The target is the catalytic subunit of a bacterial molybdopterin synthase. Its site lies mostly near the N terminus, across a strand, the adjoining loops and a short helix. The binder is an antibody Fv.

Target sequence: MKVTADPVPYFAQLVKTAIDISEHTAWLASPDCGAVLVFCGNVRQSNRDRIVTRIDYQAYESMALSQLTAVVQSLVTEGATRALAVHRLGMLEVGETSVLLGISLPHRKDGFQLLERGMEQIKKLVPIWKHEHYRDGNPAWVEGS

Starting Fv: VH: QVQLQESGPGLVAPSQSLSITCTVSGFSLTRSKVNWVRQPPGKGLEWLGMIFSGGGTEYNSALKSRLSISKDNSKSQVFLKMNSLHTDDTARYYCARTSPFGMDYWGQGTTLTVSS VL: DIVLTQSPASLSASVGETVTITCRASGNVGGNLAWYQQKQGKSPQLLVYSASRLADGVPSRFSGSGSGTQYSLKINSLQPEDFGSYYCQHKYDPPHTFGGGTKLEIK

In silico complex, binder last:
């Protein structure tokens, strides 16, 4: 029995550590794929005319994991060779990555639309919300990732 | 072929410091996390910490004050340093590569004995 | 820190039997649970990840299940090569702790 990094074509995770983008892009790569496409959602300093200092991401964990998994599974069904989604929960500072969505494909052509659709599905379906903290004023809860 | 190999001093006196080197081949430290795990004789596995592709670290909270993980990407080496050794630190020390799935490749481990 | 409690600590069984090992977490681990097998004198090997997915090359007689705080590893129709120690580990809130282990011995 060998322990190898292995060919399950998709996965999703909820994590409470930094997302290791380089590790995940390495997993997406394969000899049959000429394209790896990733989206990194990062905490931005500016949101709706306010200065964000940090964001606390929360989720209904079992449902969020189930829905993230369904999204990446659908991306493989729709043509990705591999797909992954990782969402970080807890307190994130400006510049940290809150969500990584990635796919690999033989060719990039349809991959951009597929990646965009995947991110739209995450935003619509996955019960993750954020508690934004601002330089000025009280924190606010905002839906989505 | 992915391989990891630990090397360390074997025997160290109490209160001194430990340095163990994990030498890797078949993958790049800039694209994988590496974990350290130890196992005292006849006992279970204890997670010590990890180093990310980018060099960030996470540590076992009980050992954090004594523990340091670092790496040299160009030499393909990961380093575990532990200060103020006790006899309870006697164990087999492993390094392991982490995939998104878990620790999928392990070294054979190196034994540390802490004895006066 | 999330503590993983494995049960039983040790278990004797005969070839051909079915066994179940449990891992209870002191807090939700978000399905980030792995199982490892360690044979005597060897390094651990990954069996199951994400609670229920088999690592490549792992026989289908192994299965993992669970969510939230309750997880299980089931081994159907034990083979001689299945005897050894089994550990769960979570990979959610650091530290990424292991369970205390379950030693599976031949009866």
């Amino acid at each position: 029995m060998k322990v190898t990094a292995d060919p399950v074509p998709y996965f999703a995770q909820l994590v409470k550590t930094a997302i290791d983008i380089s590790e995940h892009t390495a997993w997406l790569a394969s000899p049959d794929c000429g394209a790896v496409l990733v989206f990194c959602g990062n905490v931005r300093q500016s949101n709706r005319d306010r200065i964000v200092t940090r964001i606390d991401y929360q989720a209904y964990e079992s449902m969020a994991l189930s829905q993230l998994t369904a999204v990446v599974q659908s991306l493989v069904t729709e043509g990705a060779t591999r797909a992954l989604a990782v969402h970080r929960l807890g307190m994130l500072e400006v510049g940290e990555t809150s969500v990584l969505l990635g796919i690999s494909l033989p060719h990039r052509k349809d991959g951009f639309q597929l990646l965009e659709r995947g991110m739209e599905q995450i935003k619509k379906l996955v019960p993750i919300w954020k508690h934004e903290h601002y330089r000025d004023g009280n924190p606010a809860w905002v839906e989505g990732s | 072929q992915v391989q990891l190999q630990e090397s360390g001093p074997g025997l160290v006196a109490p209160s001194q410091s430990l340095s163990i080197t994990c030498t890797v081949s078949g993958f790049s430290l800039t694209r994988s996390k590496v974990n350290w795990v130890r196992q005292p004789p006849g006992k279970g596995l204890e997670w010590l910490g990890m180093i990310f592709s980018g060099g960030g670290t996470e540590y076992n909270s009980a050992l954090k004050s004594r523990l340091s993980i670092s790496k040299d990407n160009s030499k393909s080496q990961v380093f575990l340093k532990m200060n103020s050794l006790h006899t309870d630190d006697t164990a087999r020390y492993y390094c392991a590569r982490t995939s998104p799935f878990g620790m999928d490749y392990w070294g054979q481990g190196t034994t540390l004995t802490v004895s006066s | 820190d999330i503590v993983l409690t494995q049960s039983p600590a040790s278990l004797s069984a005969s070839v051909g039997e079915t066994v179940t090992i449990t891992c209870r977490a002191s807090g939700n681990v978000g399905g980030n649970l792995a199982w490892y097998q360690q044979k005597q004198g060897k390094s651990p090997q990954l069996l199951v990840y994400s609670a229920s997915r088999l690592a490549d090359g792992v026989p289908s007689r192994f299965s993992g299940s669970g969510s939230g705080t309750q997880y299980s590893l089931k081994i159907n129709s034990l083979q001689p090569e299945d005897f050894g120690s089994y550990y769960c580990q979570h990979k959610y809130d650091p530290p990424h702790t292991f369970g205390g282990g379950t030693k599976l011995e031949i009866k």

Nothing here is measured; all structures and effects are predicted. Numbering is sequential along each chain. Binder residues are marked heavy or light, unmarked residues belong to the target, and the parent is the best design so far.

Round 1 tests heavy F101→W/light Y49→T. The phenylalanine rests against F11 and W27, while the framework tyrosine has no steady target contact. The pair is predicted to be highly unfavorable for binding. No reliable pose emerges, and the parent stays. Tryptophan may be too bulky here, but either mutation could be responsible.

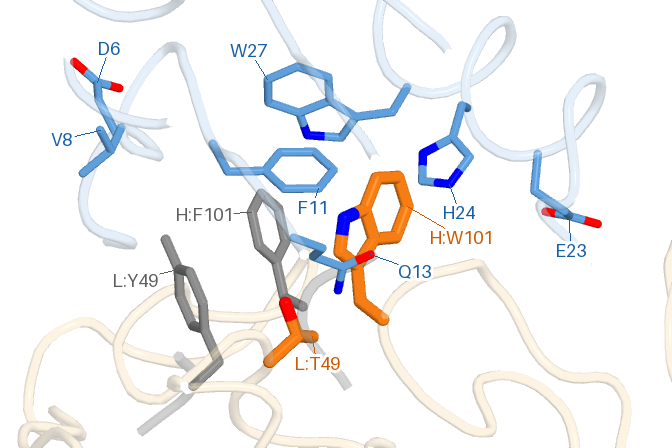
Heavy F101→W/light Y49→T near F11 and W27, with old side chains gray, new ones orange and target residues blue. Dashes in these pictures mark polar contacts in a single prediction; the description keeps to bonds found in a majority of the models.

Round 2 makes heavy S53→T/F101→L. The serine hydrogen-bonds to D20, and the phenylalanine contacts F11 and W27. Predicted binding goes up, and this design becomes the parent. Threonine keeps the D20 bonds and adds packing against D20 and S22, plausibly through its extra methyl, while leucine retains both aromatic partners. Heavy T30 and heavy R31 gain hydrogen bonds to S22 and T25, respectively. The two mutations' contributions cannot be separated.

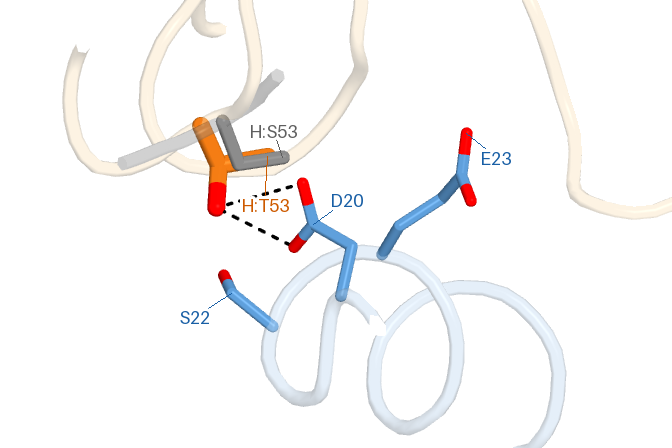
Heavy S53→T beside D20, S22 and E23.

Round 3 tries heavy T30→I/light N32→S. The threonine has a backbone hydrogen bond with S22, and the asparagine bonds to the L14 backbone. With these included, the binder is expected to fall far short of the parent. Its placement becomes uncertain, perhaps because serine is too short to reach L14.

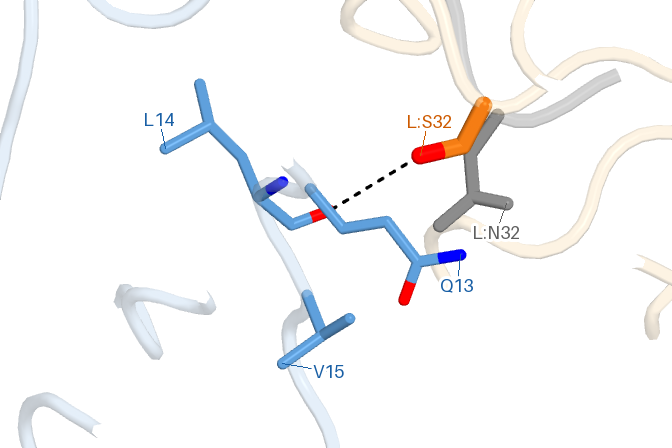
Light N32→S near Q13, L14 and V15.

Round 4 pairs heavy T30→V/light Y49→R, replacing the threonine bonded to S22 and the tyrosine without a steady partner. Swap these in and the Fv ends up a much weaker binder in the prediction. No dependable pose remains. The contacts do not explain this, since a backbone bond need not depend on the side chain.

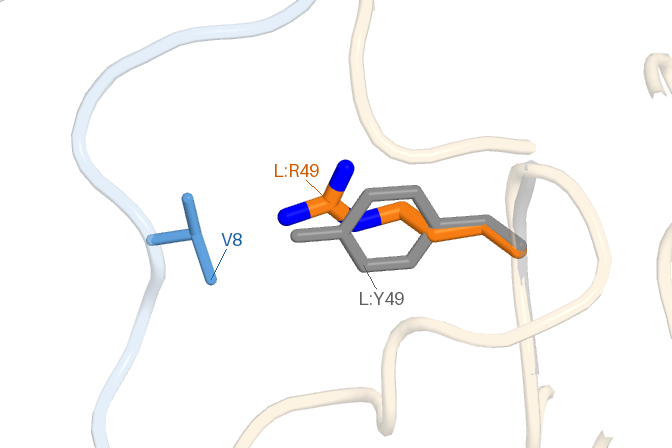
Light Y49→R near V8, overlaid on the parent's pose.

Round 5 introduces heavy T53→K/light D93→K. The threonine bonds to D20 and packs against D20 and S22; the aspartate lies against K16. Predicted affinity is sharply reduced, and the complex cannot be placed with confidence. Lysine may fit poorly in the threonine's close quarters, and the light-chain lysine would face a like charge in K16.

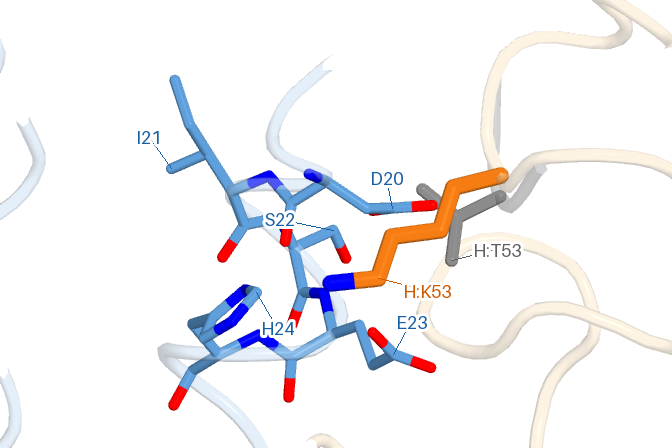
Heavy T53→K near D20, S22 and E23, overlaid on the parent's pose.

Round 6 combines heavy T53→Y/light Y49→I, again changing the D20-bonded threonine and the framework tyrosine. The combination is computed to be very unfavorable for binding, with no trustworthy pose. A large ring probably cannot put its hydroxyl where threonine does, though the framework mutation may also contribute.

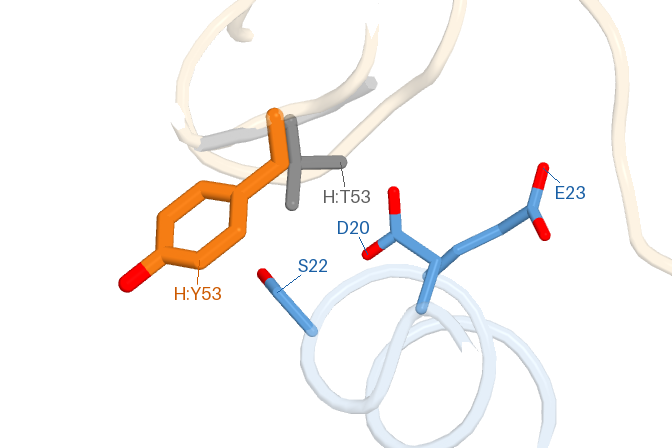
Heavy T53→Y near D20, S22 and E23, overlaid on the parent's pose.

Round 7 makes light G30→E/N32→D. The glycine grazes L65, and the asparagine bonds to the L14 backbone. Modelled binding drops steeply, and the pose is unresolved. Two new acids near E61 may be repelled, and aspartate lacks asparagine's hydrogen-bond donor.

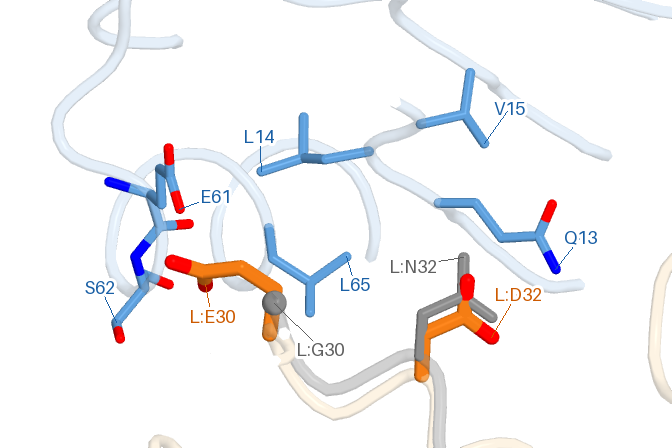
Light G30→E/N32→D near L14, E61 and L65.

Round 8 tests light Y49→N/R53→K. The tyrosine has no lasting contact, whereas the arginine packs against V8 and bonds to the Y10 backbone. With this pair, the binder is predicted to underperform the parent badly, and no firm pose is found. Every replacement of light Y49 has accompanied such a loss, so it may support the neighboring loops, although it is never mutated alone.

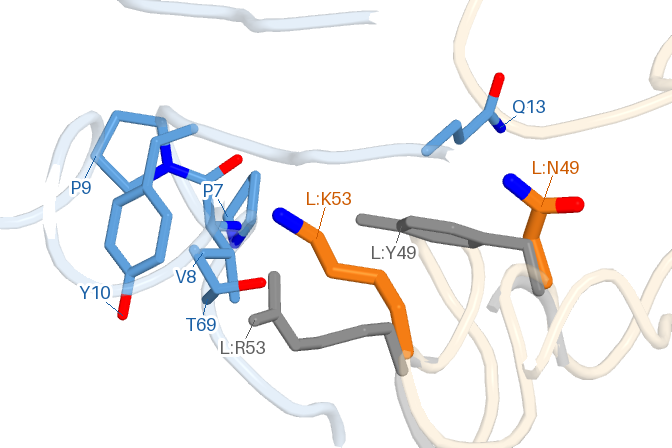
Light Y49→N/R53→K near V8 and Y10, overlaid on the parent's pose.

Round 9 tries heavy F52→Y/T53→N. The phenylalanine covers A18 and D20, next to the threonine's bonds with D20. The Fv ends up a far weaker predicted binder, without a credible pose. Both mutations are modest, which suggests that the fit around D20 tolerates little change in shape.

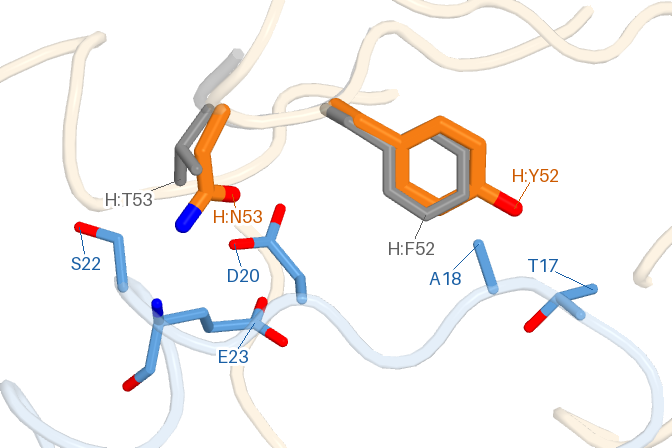
Heavy F52→Y/T53→N near A18, D20 and S22, overlaid on the parent's pose.

Round 10 introduces light G30→S/R53→Y. The glycine only brushes L65; the arginine contacts V8 and the Y10 backbone. Predicted affinity is improved, giving a new parent. Serine hydrogen-bonds to E61, and tyrosine keeps the V8 packing without the Y10 bond. Heavy T53 now reaches E23 and light D93 forms a salt bridge with K16, while heavy L101 loses W27. A small neutral donor plausibly suits E61, though either mutation could drive the gain.

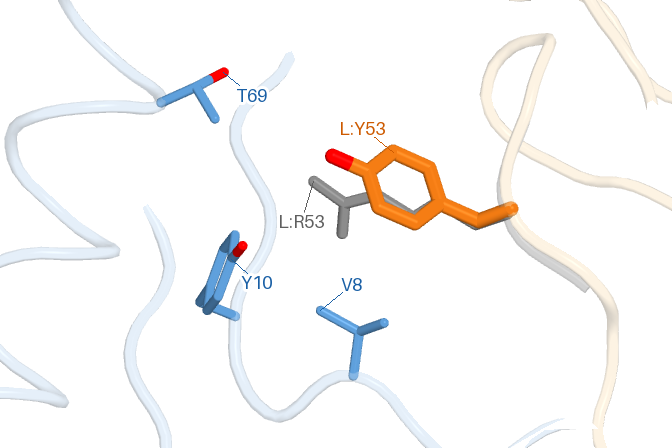
Light R53→Y beside V8, Y10 and T69.

Round 11 makes heavy K33→Y/P100→H. The lysine packs against D20 and E23 and forms a salt bridge with E23. The proline nestles among F11, E23, H24 and W27, with a backbone hydrogen bond to Q13. The pair is predicted to be strongly unfavorable for binding. No reliable pose survives, probably because a charge pair and a compact fit are removed together.

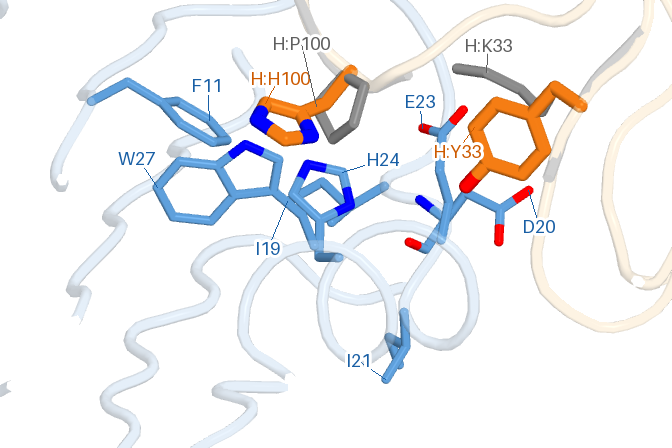
Heavy K33→Y/P100→H near F11, E23, H24 and W27, overlaid on the parent's pose.

Round 12 pairs heavy L101→F/light Y92→W. The leucine touches F11; the tyrosine lies along L14, V15 and K16 and bonds to E61. Computed binding goes down by a wide margin. Phenylalanine contacts W27 instead of F11, and tryptophan keeps the packing and adds L89 but loses the E61 bond. Light S30 now packs against E61, while heavy T30 loses S22 and heavy T53 loses E23. The larger rings may displace the Fv.

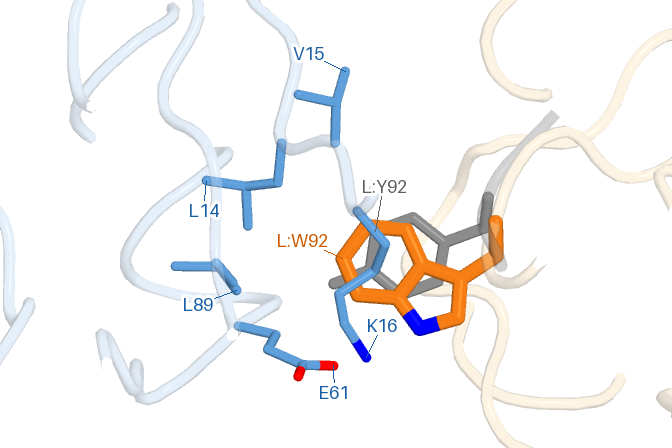
Light Y92→W among L14, V15, K16, E61 and L89.

Round 13 tests heavy T98→S/light P94→V. The threonine skims E23, and the proline rests on T17. With both included, the binder is expected to outbind the parent, and it takes the parent's place. Serine hydrogen-bonds to E23, and valine keeps T17. Heavy L101 regains W27, light S30 reaches L14, and light Y92 makes a backbone-to-backbone bond with K16, although light D93 loses its salt bridge. The smaller serine may orient its hydroxyl better, and removing proline may let the light loop settle.

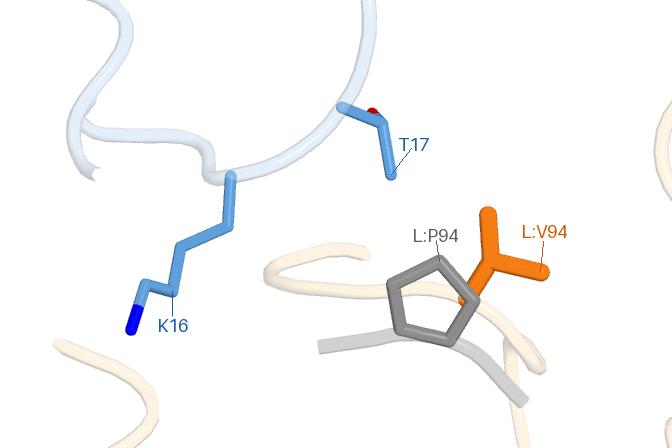
Light P94→V beside K16 and T17.

Round 14 tries light D56→V/D93→E. The first aspartate grazes P7, and the second packs against K16. The variant is predicted to bind much like the parent, which is retained. Valine packs against P7, glutamate only brushes K16 and T17, and heavy L101 loses W27. Small gains and losses may cancel.

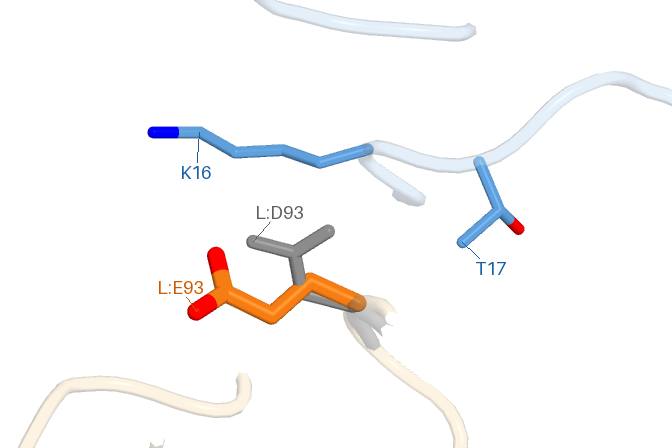
Light D93→E beside K16 and T17.

Round 15 combines heavy P100→R/light H96→M. The proline contacts F11, Q13, E23, H24 and W27, while the histidine scarcely reaches T17. Predicted affinity is reduced. Arginine keeps only F11 and W27. Methionine packs against T17 and light N32 bonds to Q13, but heavy T30 loses its S22 bond, heavy K33 its E23 packing and heavy S98 its E23 bond. A long side chain in the proline's place probably pushes the heavy loops off the helix.

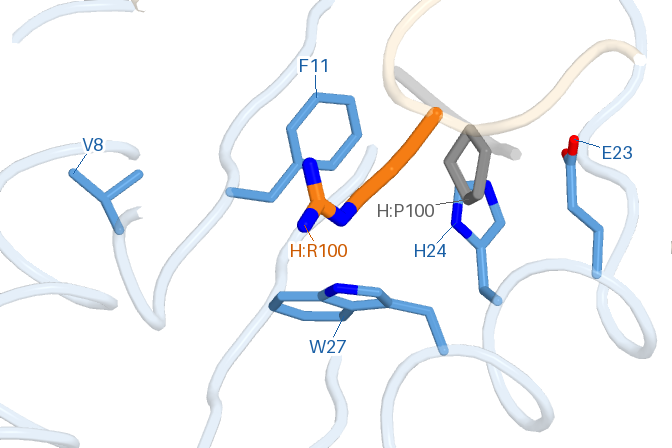
Heavy P100→R near F11, E23, H24 and W27.

Round 16 makes heavy F52→L/L101→N. The phenylalanine covers A18 and D20, and the leucine contacts F11 and W27. The pair is predicted to be unfavorable for binding. The new leucine barely reaches D20, asparagine keeps only F11, and heavy S98 loses its E23 bond. Both positions likely give up useful nonpolar surface.

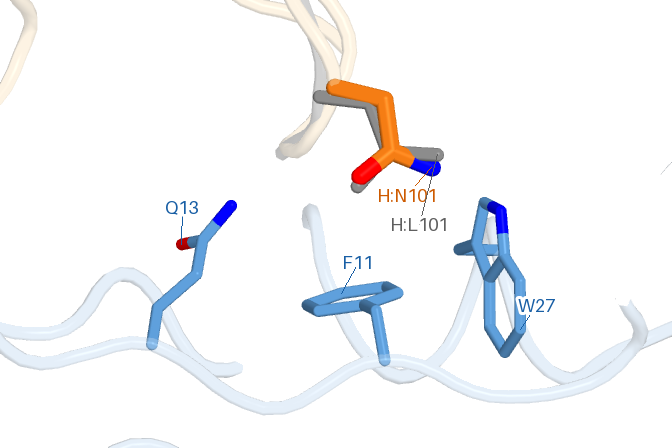
Heavy L101→N near F11, Q13 and W27.

The best design is that of round 13, carrying heavy S53→T/T98→S/F101→L and light G30→S/R53→Y/P94→V. It has a confidently modelled interface and is predicted to bind far better than the starting Fv.

Final Fv: VH: QVQLQESGPGLVAPSQSLSITCTVSGFSLTRSKVNWVRQPPGKGLEWLGMIFTGGGTEYNSALKSRLSISKDNSKSQVFLKMNSLHTDDTARYYCARSSPLGMDYWGQGTTLTVSS VL: DIVLTQSPASLSASVGETVTITCRASGNVSGNLAWYQQKQGKSPQLLVYSASYLADGVPSRFSGSGSGTQYSLKINSLQPEDFGSYYCQHKYDVPHTFGGGTKLEIK

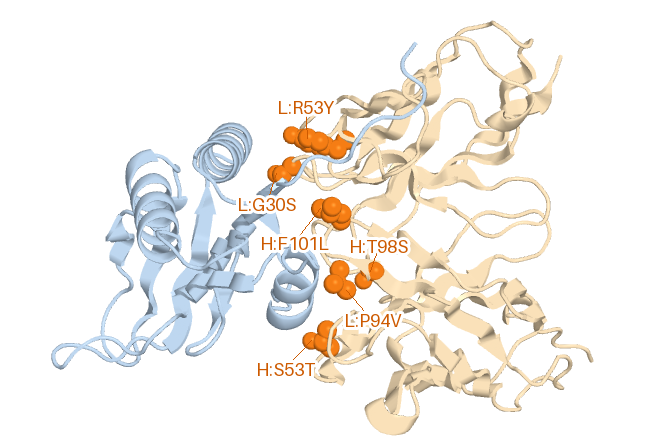
The whole final complex, with the target pale blue, the binder pale orange and side chains that differ from the start as orange spheres.

Mutations always come in pairs, so preferences at single positions remain inferences. Around D20 and E23, the predictions favor heavy F52 for packing, small hydroxyl side chains at heavy 53 and 98, and the positive charge of heavy K33. Against F11 and W27 they favor the compact nonpolar pair heavy P100 and heavy L101. Along L14 to T17 and at E61 they favor neutral hydrogen-bond donors in light S30, light N32 and light Y92, with valine at light 94 and tyrosine at light 53 against V8. They disfavor larger residues at heavy 53 and 100, an aromatic or polar replacement for heavy L101, acids near E61, a positive charge facing K16, and replacement of heavy T30 or light Y49.